# Mutating an antibody Fv against ribosomal protein bS16

The target was small ribosomal subunit protein bS16 from the Terrabacteria group.

Target sequence: MAVRIRLKRFGAKKQPSYRFVVADSREARNGKYIEALGYYNPMTEPATIVVDAEKTREWIKNGALPTESVRMLLVRAGIWDQVKGGRREGSPAKAAEMAAPNATATEAGRPPEA

Starting Fv, numbered sequentially along each chain: VH: EVQLQESGPSLVKPSQTLSLTCSVTGDTITTDFWSWIRKFPGNKLEYMGYIDVFGNAEYHPSLKSRISITRDTSKNQHYLQLSSVTTEDTATYYCANLGNSYWGEGTLVTVSA VL: DIVLTQSPATLSVTPGDSVSLSCRASQSLGNKLHWYQQKSHESPRLLIKYASTRESGIPSRFSGSGSGTDFTLSINSVETEDFGMYFCQQAKDAIRTFGGGTKLEIK

Predicted structure:
Amino acid sequence: MAVRIRLKRFGAKKQPSYRFVVADSREARNGKYIEALGYYNPMTEPATIVVDAEKTREWIKNGALPTESVRMLLVRAGIWDQVKGGRREGSPAKAAEMAAPNATATEAGRPPEA
Amino acid sequence: EVQLQESGPSLVKPSQTLSLTCSVTGDTITTDFWSWIRKFPGNKLEYMGYIDVFGNAEYHPSLKSRISITRDTSKNQHYLQLSSVTTEDTATYYCANLGNSYWGEGTLVTVSA
Amino acid sequence: DIVLTQSPATLSVTPGDSVSLSCRASQSLGNKLHWYQQKSHESPRLLIKYASTRESGIPSRFSGSGSGTDFTLSINSVETEDFGMYFCQQAKDAIRTFGGGTKLEIK
């Protein structure tokens, strides 16, 4: 089982926005998540990317796997080198431990505003 | 420098499918929304739709039954298909990234017998 | 569906004149209204974002005002390079819409 860093859709149907979330890969993309790391609003000019780099680095260090979309947005935000640089081969079991059912789901990212 | 370029046939017969390619250089198409917009001969603009970071598309309601926007991330291209065209679909077609104000040069597509 | 009505359809002016272009929305946009310029044989160019914020590289003779449903693009002392089409665009919805345009032409 794997813990992923992925986008979760928020916002109204006509005003999409996203959160960067840590989730069990078996959860549906828009299902429950363990922790929010930030948000992405593609509707702003320019698009807004806000990510907690320290939390993101810690999850990646412990074996959480960013999706392709997350990695590309972190590159665009200019923080990929910082968060990948903390990359140690953490076991998938350690990331799964951090994701255990007793872990608190959190809303760390800010909800999108229209 | 980011560049967008539209390509495809300049003449399409009525009832056929219009197919266009947007080639993007200098940026990766998976990091933003990419749009298709067209300008009619009377200088009216229509926003046709976009493809999001997941590769899912959303369309103007008036076009939804006959439009498709797709991508190929390995070629860094996105595509427009518009089926069952009529002469009213004659326009200059643009691909764009509105969030960063990137526009292609546009390509004129004429629909005629 | 958000409708944008631009007026006038055509403005005929002499270089040096100052002009105002109007855009009215069928529902409140807050400040989520952008202005584009399109000259002959060119792609649209963003002039003003969020009703009043000038895009980088746009001359200071261009300014935008308004909020809600009534918006104005002003050009102080039109230059020969300014002739062409001007469009407002609502950015409240992800599926954007454009106004019908105002043609700025030489008198």

All structures and changes in binding described here were computed, not measured.

## 1. H:D32R/H:G99I

The predicted consequence of H:D32R/H:G99I for complex formation was a large loss, and the starting design remained the running best. Heavy-chain residue H:Asp32, in CDR-H1, had formed a salt bridge with target Arg76, while H:Gly99 in CDR-H3 had grazed the target's Thr44–Pro46 loop. The mutant could not be placed reliably. Arginine facing arginine could repel, and isoleucine might crowd the loop, but the two effects could not be separated.

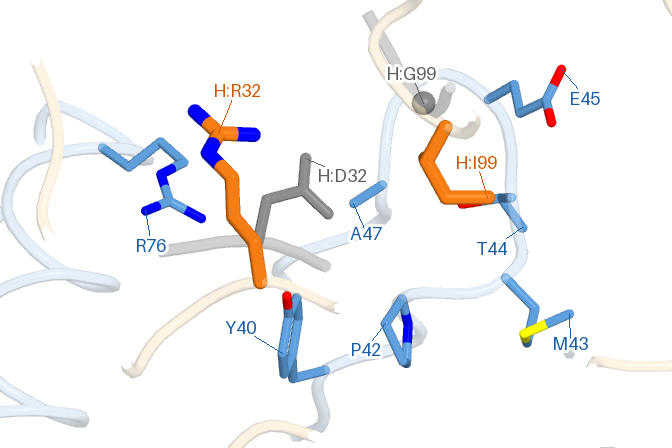
H:D32R/H:G99I near target Glu45 and Arg76, with old side chains in gray, new ones in orange and target residues in blue. Each close-up shows one of several predicted models, with close polar atoms joined by dashes; the text counts only contacts that most of the models share.

## 2. H:F33G/L:Y50V

With H:F33G/L:Y50V, predicted binding suffered badly. H:Phe33 in CDR-H1 had rested against target Pro16, Tyr18 and Pro42. On the light chain, L:Tyr50 in CDR-L2 had lain against target Glu45 and hydrogen-bonded to its backbone. No convincing complex emerged, plausibly because glycine left a hole and valine offered neither the reach nor the hydroxyl of tyrosine.

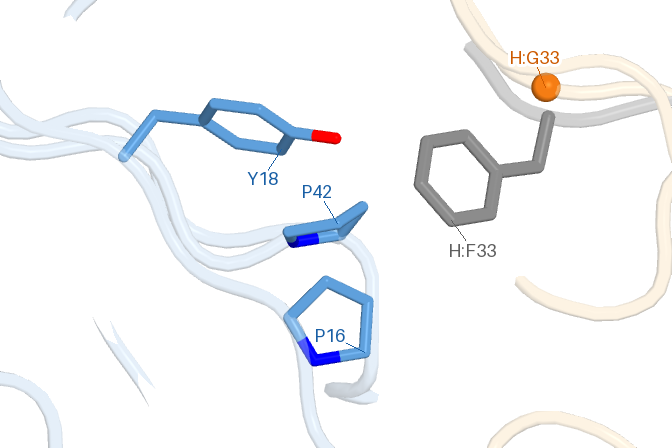
H:F33G, laid onto the earlier pose, with target Pro16, Tyr18 and Pro42.

## 3. H:T30I/H:D32Y

For H:T30I/H:D32Y, the computed verdict was a gain, and this mutant became the running best. In CDR-H1, H:Thr30 had only brushed target Met72, whereas isoleucine settled against both Glu68 and Met72 on that helix. H:Tyr32 gave up the salt bridge to target Arg76 and leaned on that residue instead. H:Ser101 also gained a hydrogen bond to target Glu45. Fuller nonpolar coverage of the helix may have helped, though neither mutation was tested alone.

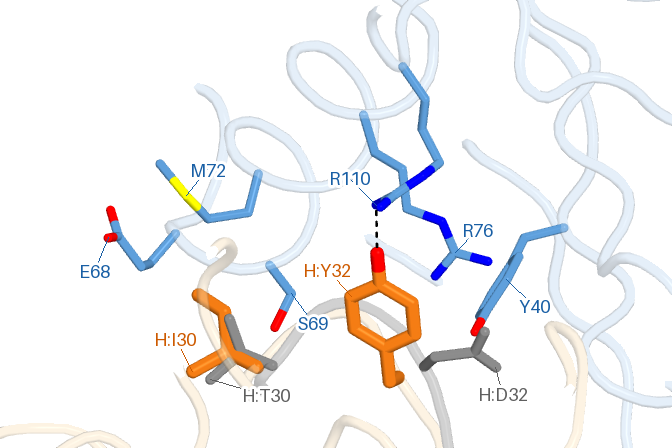
H:T30I/H:D32Y, with the old binder laid onto the new pose, near target Glu68, Met72 and Arg76.

## 4. H:F33L

Carrying H:F33L, the binder was predicted to hold the target more tightly, and the mutation was kept. Leucine retained the contacts with target Pro16 and Pro42 but let go of Tyr18. Meanwhile H:Tyr50 reached target Pro16, H:Thr31 met target Ser69, and H:Asp52 formed a salt bridge with target Arg9. I would infer that the smaller hydrophobe still covered the prolines while letting its neighbours move in.

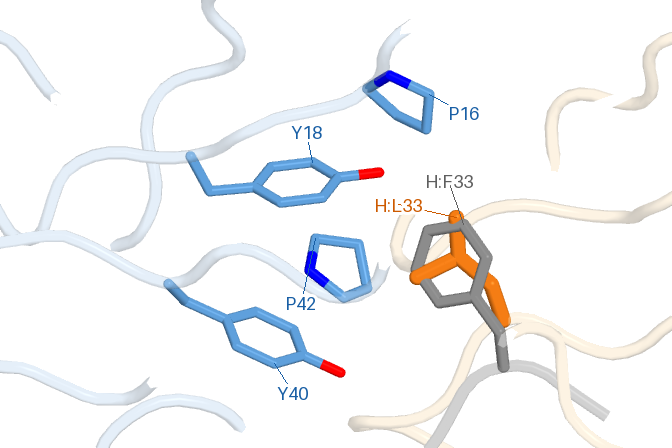
H:F33L among target Pro16, Tyr18, Tyr40 and Pro42.

## 5. H:Y32D/H:D52E

The predicted affinity conferred by H:Y32D/H:D52E exceeded that of the running best, which this mutant replaced. The restored H:Asp32 recovered its salt bridge with target Arg76 and hydrogen-bonded to target Tyr40 through both backbone and side chain. In CDR-H2, the longer H:Glu52 traded the salt bridge with target Arg9 for a hydrogen bond to Tyr18.

L:Arg96 also paired with target Glu45. Against that, H:Thr31 lost its Met72 contact and its backbone bonds to the target, and H:Lys64 approached the like-charged target Lys13. The new polar network apparently outweighed these costs, with the credit belonging to the pair.

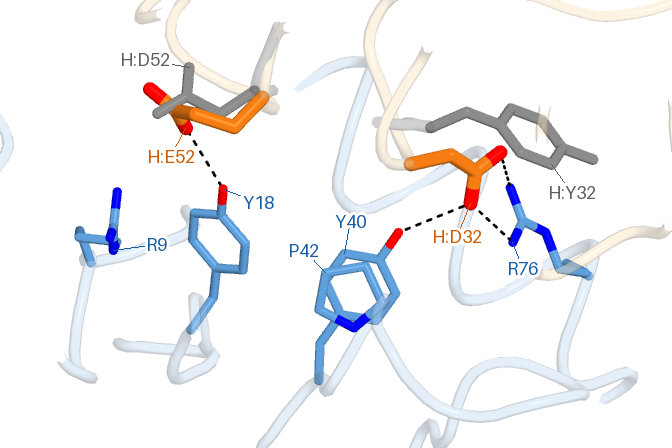
H:Y32D/H:D52E with target Arg9, Tyr18, Tyr40 and Arg76.

## 6. H:G99H/L:Y50T

According to the model, H:G99H/L:Y50T likely weakened binding a great deal. Histidine pressed against target Glu45, where glycine had only skimmed the loop. L:Thr50 kept no steady hold on the target, so the tyrosine's backbone hydrogen bond to Glu45 was gone, and L:Arg96 lost its bond to the backbone of target Met43. Either mutation could have unsettled the grip on this loop.

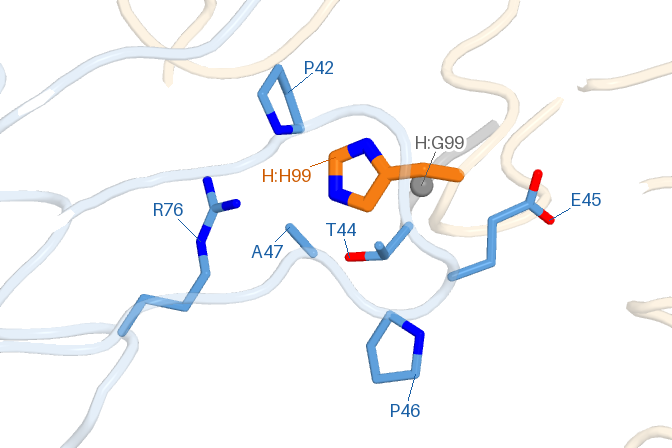
H:G99H beside the target's Thr44–Ala47 loop.

## 7. H:T28W/H:I30N

H:T28W/H:I30N brought a large predicted loss in complex formation. Tryptophan in CDR-H1 sat on target Met72, as threonine had. H:Ile30 had been lying against target Glu68 and Ser69, but asparagine hardly reached Ser69. The binder shifted, and the backbone hydrogen bond to target Tyr40 passed from H:Asp32 to H:Thr31. Added bulk at one position and lost nonpolar surface at the other were both plausible causes.

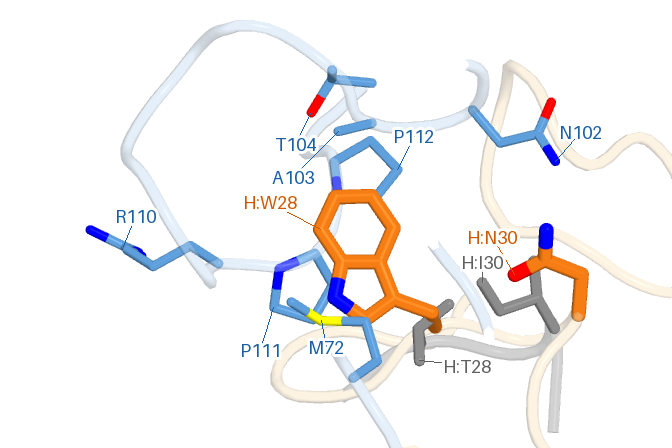
H:T28W/H:I30N, with the old binder laid onto the new pose, near target Met72, Asn102–Thr104 and Arg110–Pro112.

## 8. H:I30A

As for H:I30A, computed binding fell steeply. Alanine made only glancing contact with target Ser69 and Met72, and the backbone bond to target Tyr40 again moved from H:Asp32 to H:Thr31. This single mutation showed that the isoleucine mattered, probably because its bulk braced CDR-H1 against the helix. A new salt bridge from H:Asp27 to target Arg76 did not compensate.

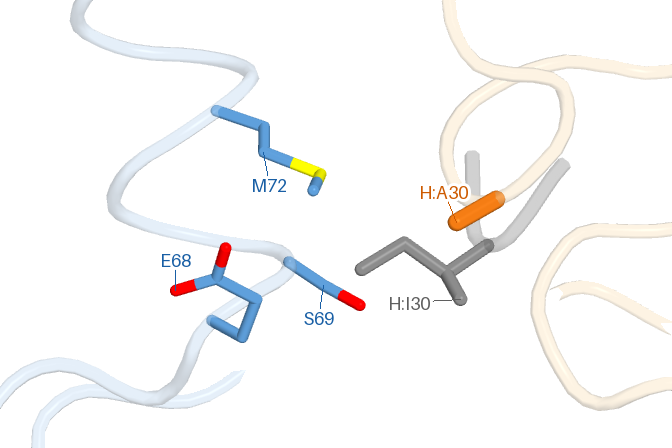
H:I30A opposite target Glu68, Ser69 and Met72.

## 9. H:E52M

The model's verdict on H:E52M was a heavy loss. Methionine lay against target Pro16 and Tyr18 but could not replace the glutamate's hydrogen bond to Tyr18. H:Leu33 came off target Pro16, and hydrogen bonds from H:Thr31 to target Arg76 and from H:Asp32 to target Tyr40 disappeared. Similar length was evidently not enough. With target Arg9 nearby, the site seemed to need a carboxylate.

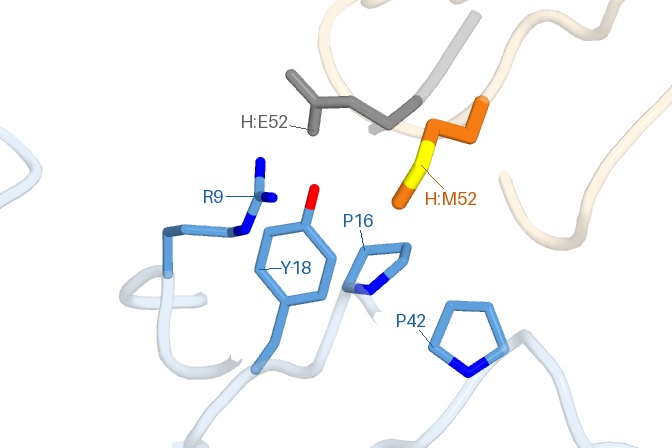
H:E52M with target Arg9, Pro16, Tyr18 and Pro42.

## 10. H:T31K

With H:T31K, the binder was expected to bind about as well as the running best, and the mutation was not kept. H:Thr31 in CDR-H1 had touched target Ser69 and Leu73 and hydrogen-bonded to Arg76, while lysine merely grazed Ser69. Neighbouring contacts were lost too, but H:Ile29 reached target Met72, H:Leu33 reached Met43, and H:Glu52 paired with Arg9. These changes may have cancelled out, and the threonine's hydrogen bond looked dispensable.

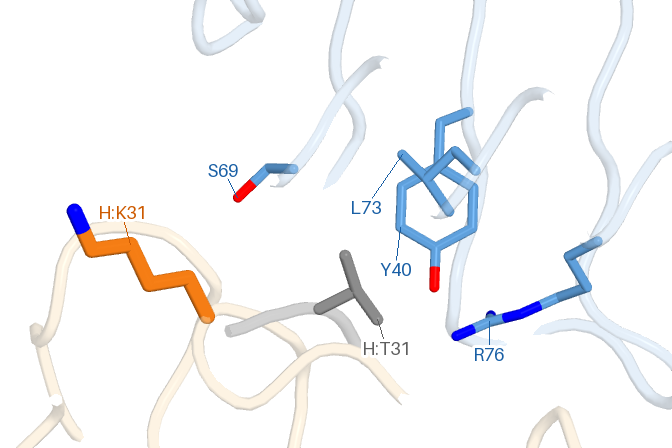
H:T31K near target Tyr40, Ser69, Leu73 and Arg76.

## 11. H:T31D/H:E52R

The computed affinity of H:T31D/H:E52R trailed far behind that of the running best. The mutations replaced the threonine beside target Leu73 and the glutamate bonded to target Tyr18, and no trustworthy pose was found. Arginine near target Arg9 was an obvious suspect, although a carboxylate against the nonpolar Leu73 could also have been costly.

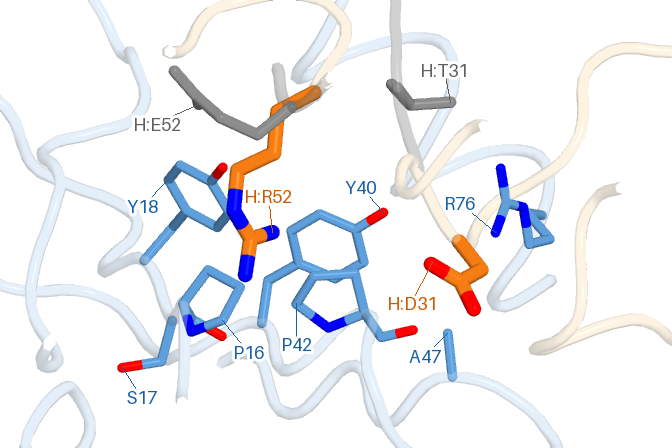
H:T31D/H:E52R, laid onto the earlier pose, with target Pro16, Tyr18, Tyr40 and Arg76.

## 12. H:T28Y/H:G99N

The model suggested that H:T28Y/H:G99N diminished binding. Tyrosine kept the threonine's contact with target Met72, which H:Ile30 now touched as well. Asparagine, unlike the glycine it replaced, hydrogen-bonded to the backbone of target Pro42 and Thr44. The contacts did not explain the decline. Burying an amide, or giving up glycine's conformational freedom, may have cost more than the bonds returned.

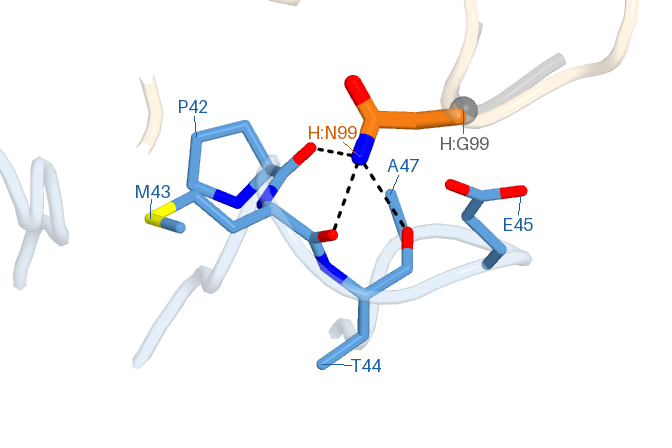
H:G99N against the target's Pro42–Glu45 segment and Ala47.

## 13. H:L33Y

The predicted effect of H:L33Y on complex formation was a loss. Leucine had covered target Pro16 and Pro42. Tyrosine contacted Tyr18, Pro42 and Met43 and hydrogen-bonded to the Pro16 backbone, but H:Tyr50 lost its hold on target Pro16 and the Lys13 backbone. This echoed the comparison with phenylalanine: an aromatic ring here seemed to make its own contacts at a neighbour's expense.

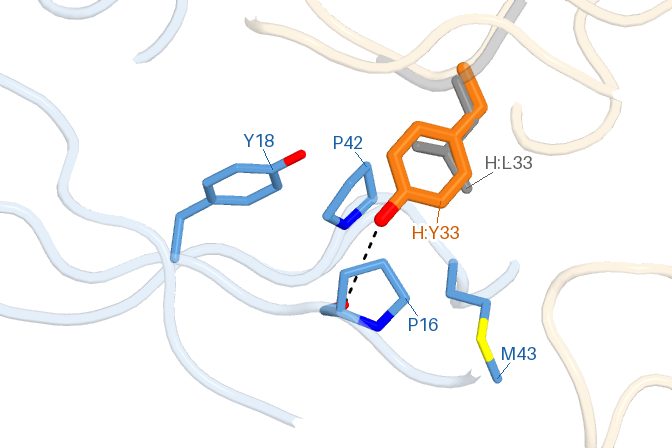
H:L33Y among target Pro16, Tyr18, Pro42 and Met43.

## 14. H:E52K

Under H:E52K, modelled binding deteriorated sharply. With the glutamate that bonded to target Tyr18 replaced, the complex could not be modelled with confidence. Charge reversal here was damaging on its own, presumably because lysine could not accept that hydrogen bond and faced target Arg9.

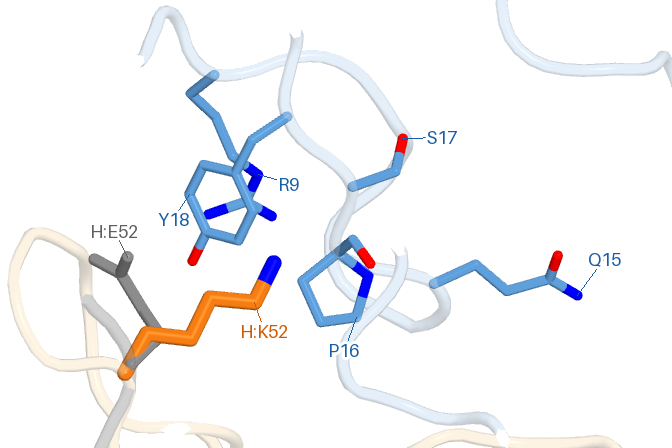
H:E52K, laid onto the earlier pose, near target Arg9, Pro16 and Tyr18.

## 15. H:E52Y

H:E52Y was judged a large loss in predicted binding. Again the partner of target Tyr18 was removed, and again no dependable pose resulted. Tyrosine can hydrogen-bond, but it is bulky and uncharged, so the result supported a preference for an acidic side chain over a merely polar one.

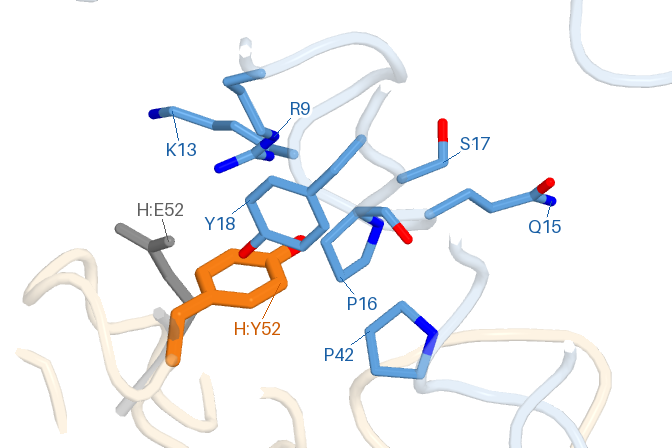
H:E52Y, laid onto the earlier pose, near target Arg9, Lys13, Pro16 and Tyr18.

## 16. H:E58P/H:G99F

Bearing H:E58P/H:G99F, the binder was predicted to bind far more loosely. H:Glu58 in CDR-H2 had rested against target Lys13, and H:Gly99 had skirted Thr44–Ala47. The mutant had no well-defined placement. Proline could have distorted the binder's backbone while removing an acid near a lysine, and phenylalanine may not have fitted beside the loop.

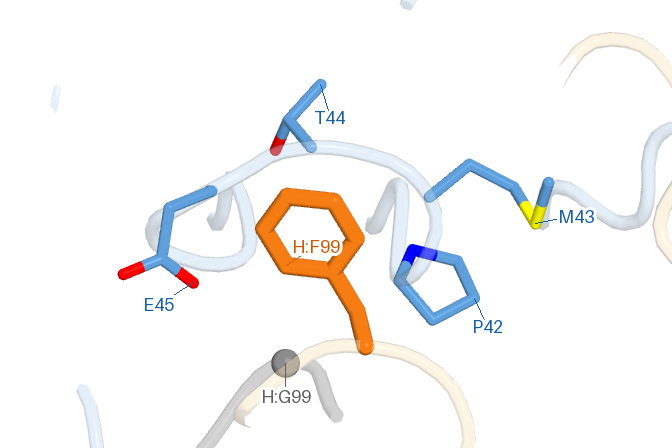
H:G99F beside target Pro42, Met43, Thr44 and Glu45.

## 17. H:L98K

The affinity expected from H:L98K fell well short of the running best. H:Leu98 in CDR-H3 had scarcely touched target Glu45. Lysine formed no salt bridge with that acid and lay against target Met43 instead. H:Asp32 lost its bonds to target Tyr40 and Arg76, and L:Glu55 came close to the like-charged Glu45. The leucine may therefore have been supporting the surrounding loops despite making little direct contact.

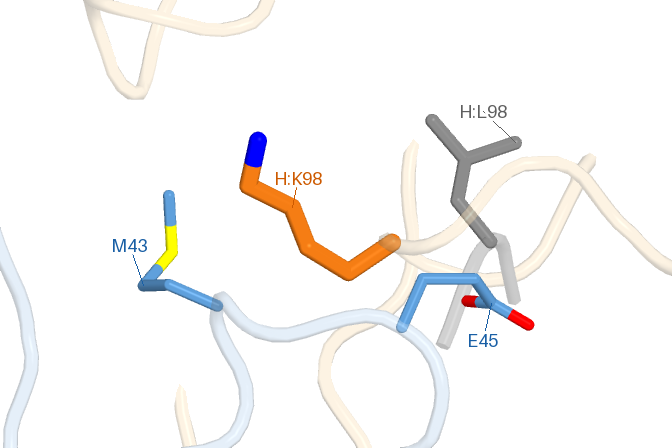
H:L98K with target Met43 and Glu45.

## 18. H:T31I

By the model's account, H:T31I likely strengthened binding, and it became the running best. Isoleucine gave up the threonine's hydrogen bond to target Arg76 but nestled against Ser69, Met72, Leu73 and Arg76. H:Asp27 paired with target Arg76, H:Leu33 reached Met43, and H:Val53 reached Leu7, although H:Asp32 lost its side-chain bond to Tyr40 and H:Tyr50 its bond to the Lys13 backbone. A branched hydrophobe apparently suited this largely nonpolar helix face better than a hydroxyl did.

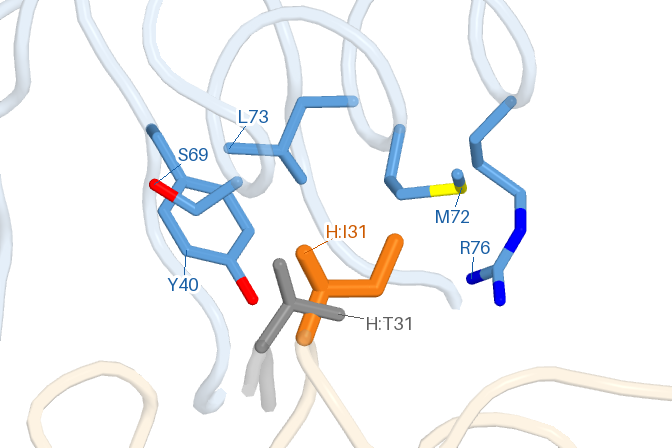
H:T31I with target Tyr40, Ser69, Met72, Leu73 and Arg76.

## The final design

The best design overall was mutant 18, which carried H:T30I/H:T31I/H:F33L/H:D52E, with H:Asp32 back in its original place. Its predicted binding was far better than that of the starting Fv, and its interface was modelled with confidence.

Final sequence: VH: EVQLQESGPSLVKPSQTLSLTCSVTGDTIIIDLWSWIRKFPGNKLEYMGYIEVFGNAEYHPSLKSRISITRDTSKNQHYLQLSSVTTEDTATYYCANLGNSYWGEGTLVTVSA VL: DIVLTQSPATLSVTPGDSVSLSCRASQSLGNKLHWYQQKSHESPRLLIKYASTRESGIPSRFSGSGSGTDFTLSINSVETEDFGMYFCQQAKDAIRTFGGGTKLEIK

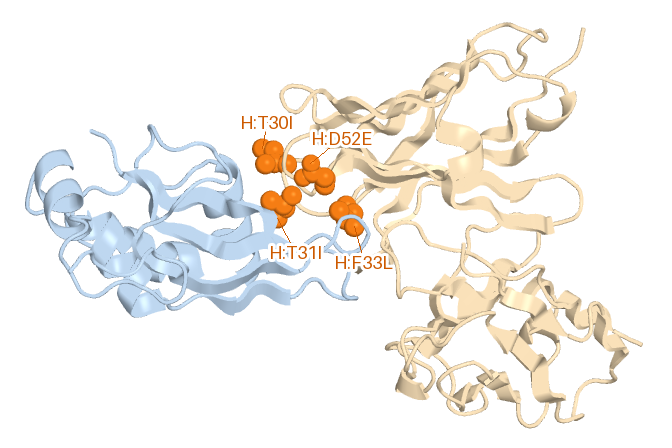
The final complex, with the target in pale blue, the binder in pale orange and side chains that differ from the start as orange spheres.

## What the target wants from a binder

The predictions favored branched hydrophobes at H:30 and H:31, covering the target helix at Glu68, Ser69, Met72 and Leu73. At H:33, over the target's Pro42 and Met43, leucine did better than either aromatic tried.

They also favored well-placed acids. The clearest case was H:52, near target Tyr18 and Arg9, where aspartate and glutamate both served while methionine, lysine and tyrosine did very poorly. H:Asp32 engaged target Arg76 and Tyr40, although tyrosine there was compatible with an earlier gain. The salt bridge from H:Asp27 to Arg76 appeared in weaker mutants too, so it was no guide by itself.

The rest of the interface was inherited. H:Val53 and H:Phe54 covered target Leu7 and Tyr18, L:Lys92–Ala94 held the Lys14–Pro16 loop, and L:His34, L:Lys49, L:Tyr50 and L:Arg96 surrounded Glu45 with polar contacts.

The predictions argued against shrinking H:Ile30, putting an aromatic at H:33, removing the acid at H:52 or placing lysine at H:98. Every mutant that enlarged H:Gly99, made H:Thr28 aromatic or shortened L:Tyr50 also fared worse, but always with a second mutation present, so those cautions are less certain. Extra contacts at a mutated residue were no guarantee of a predicted gain, and what happened to its neighbours often seemed to matter as much.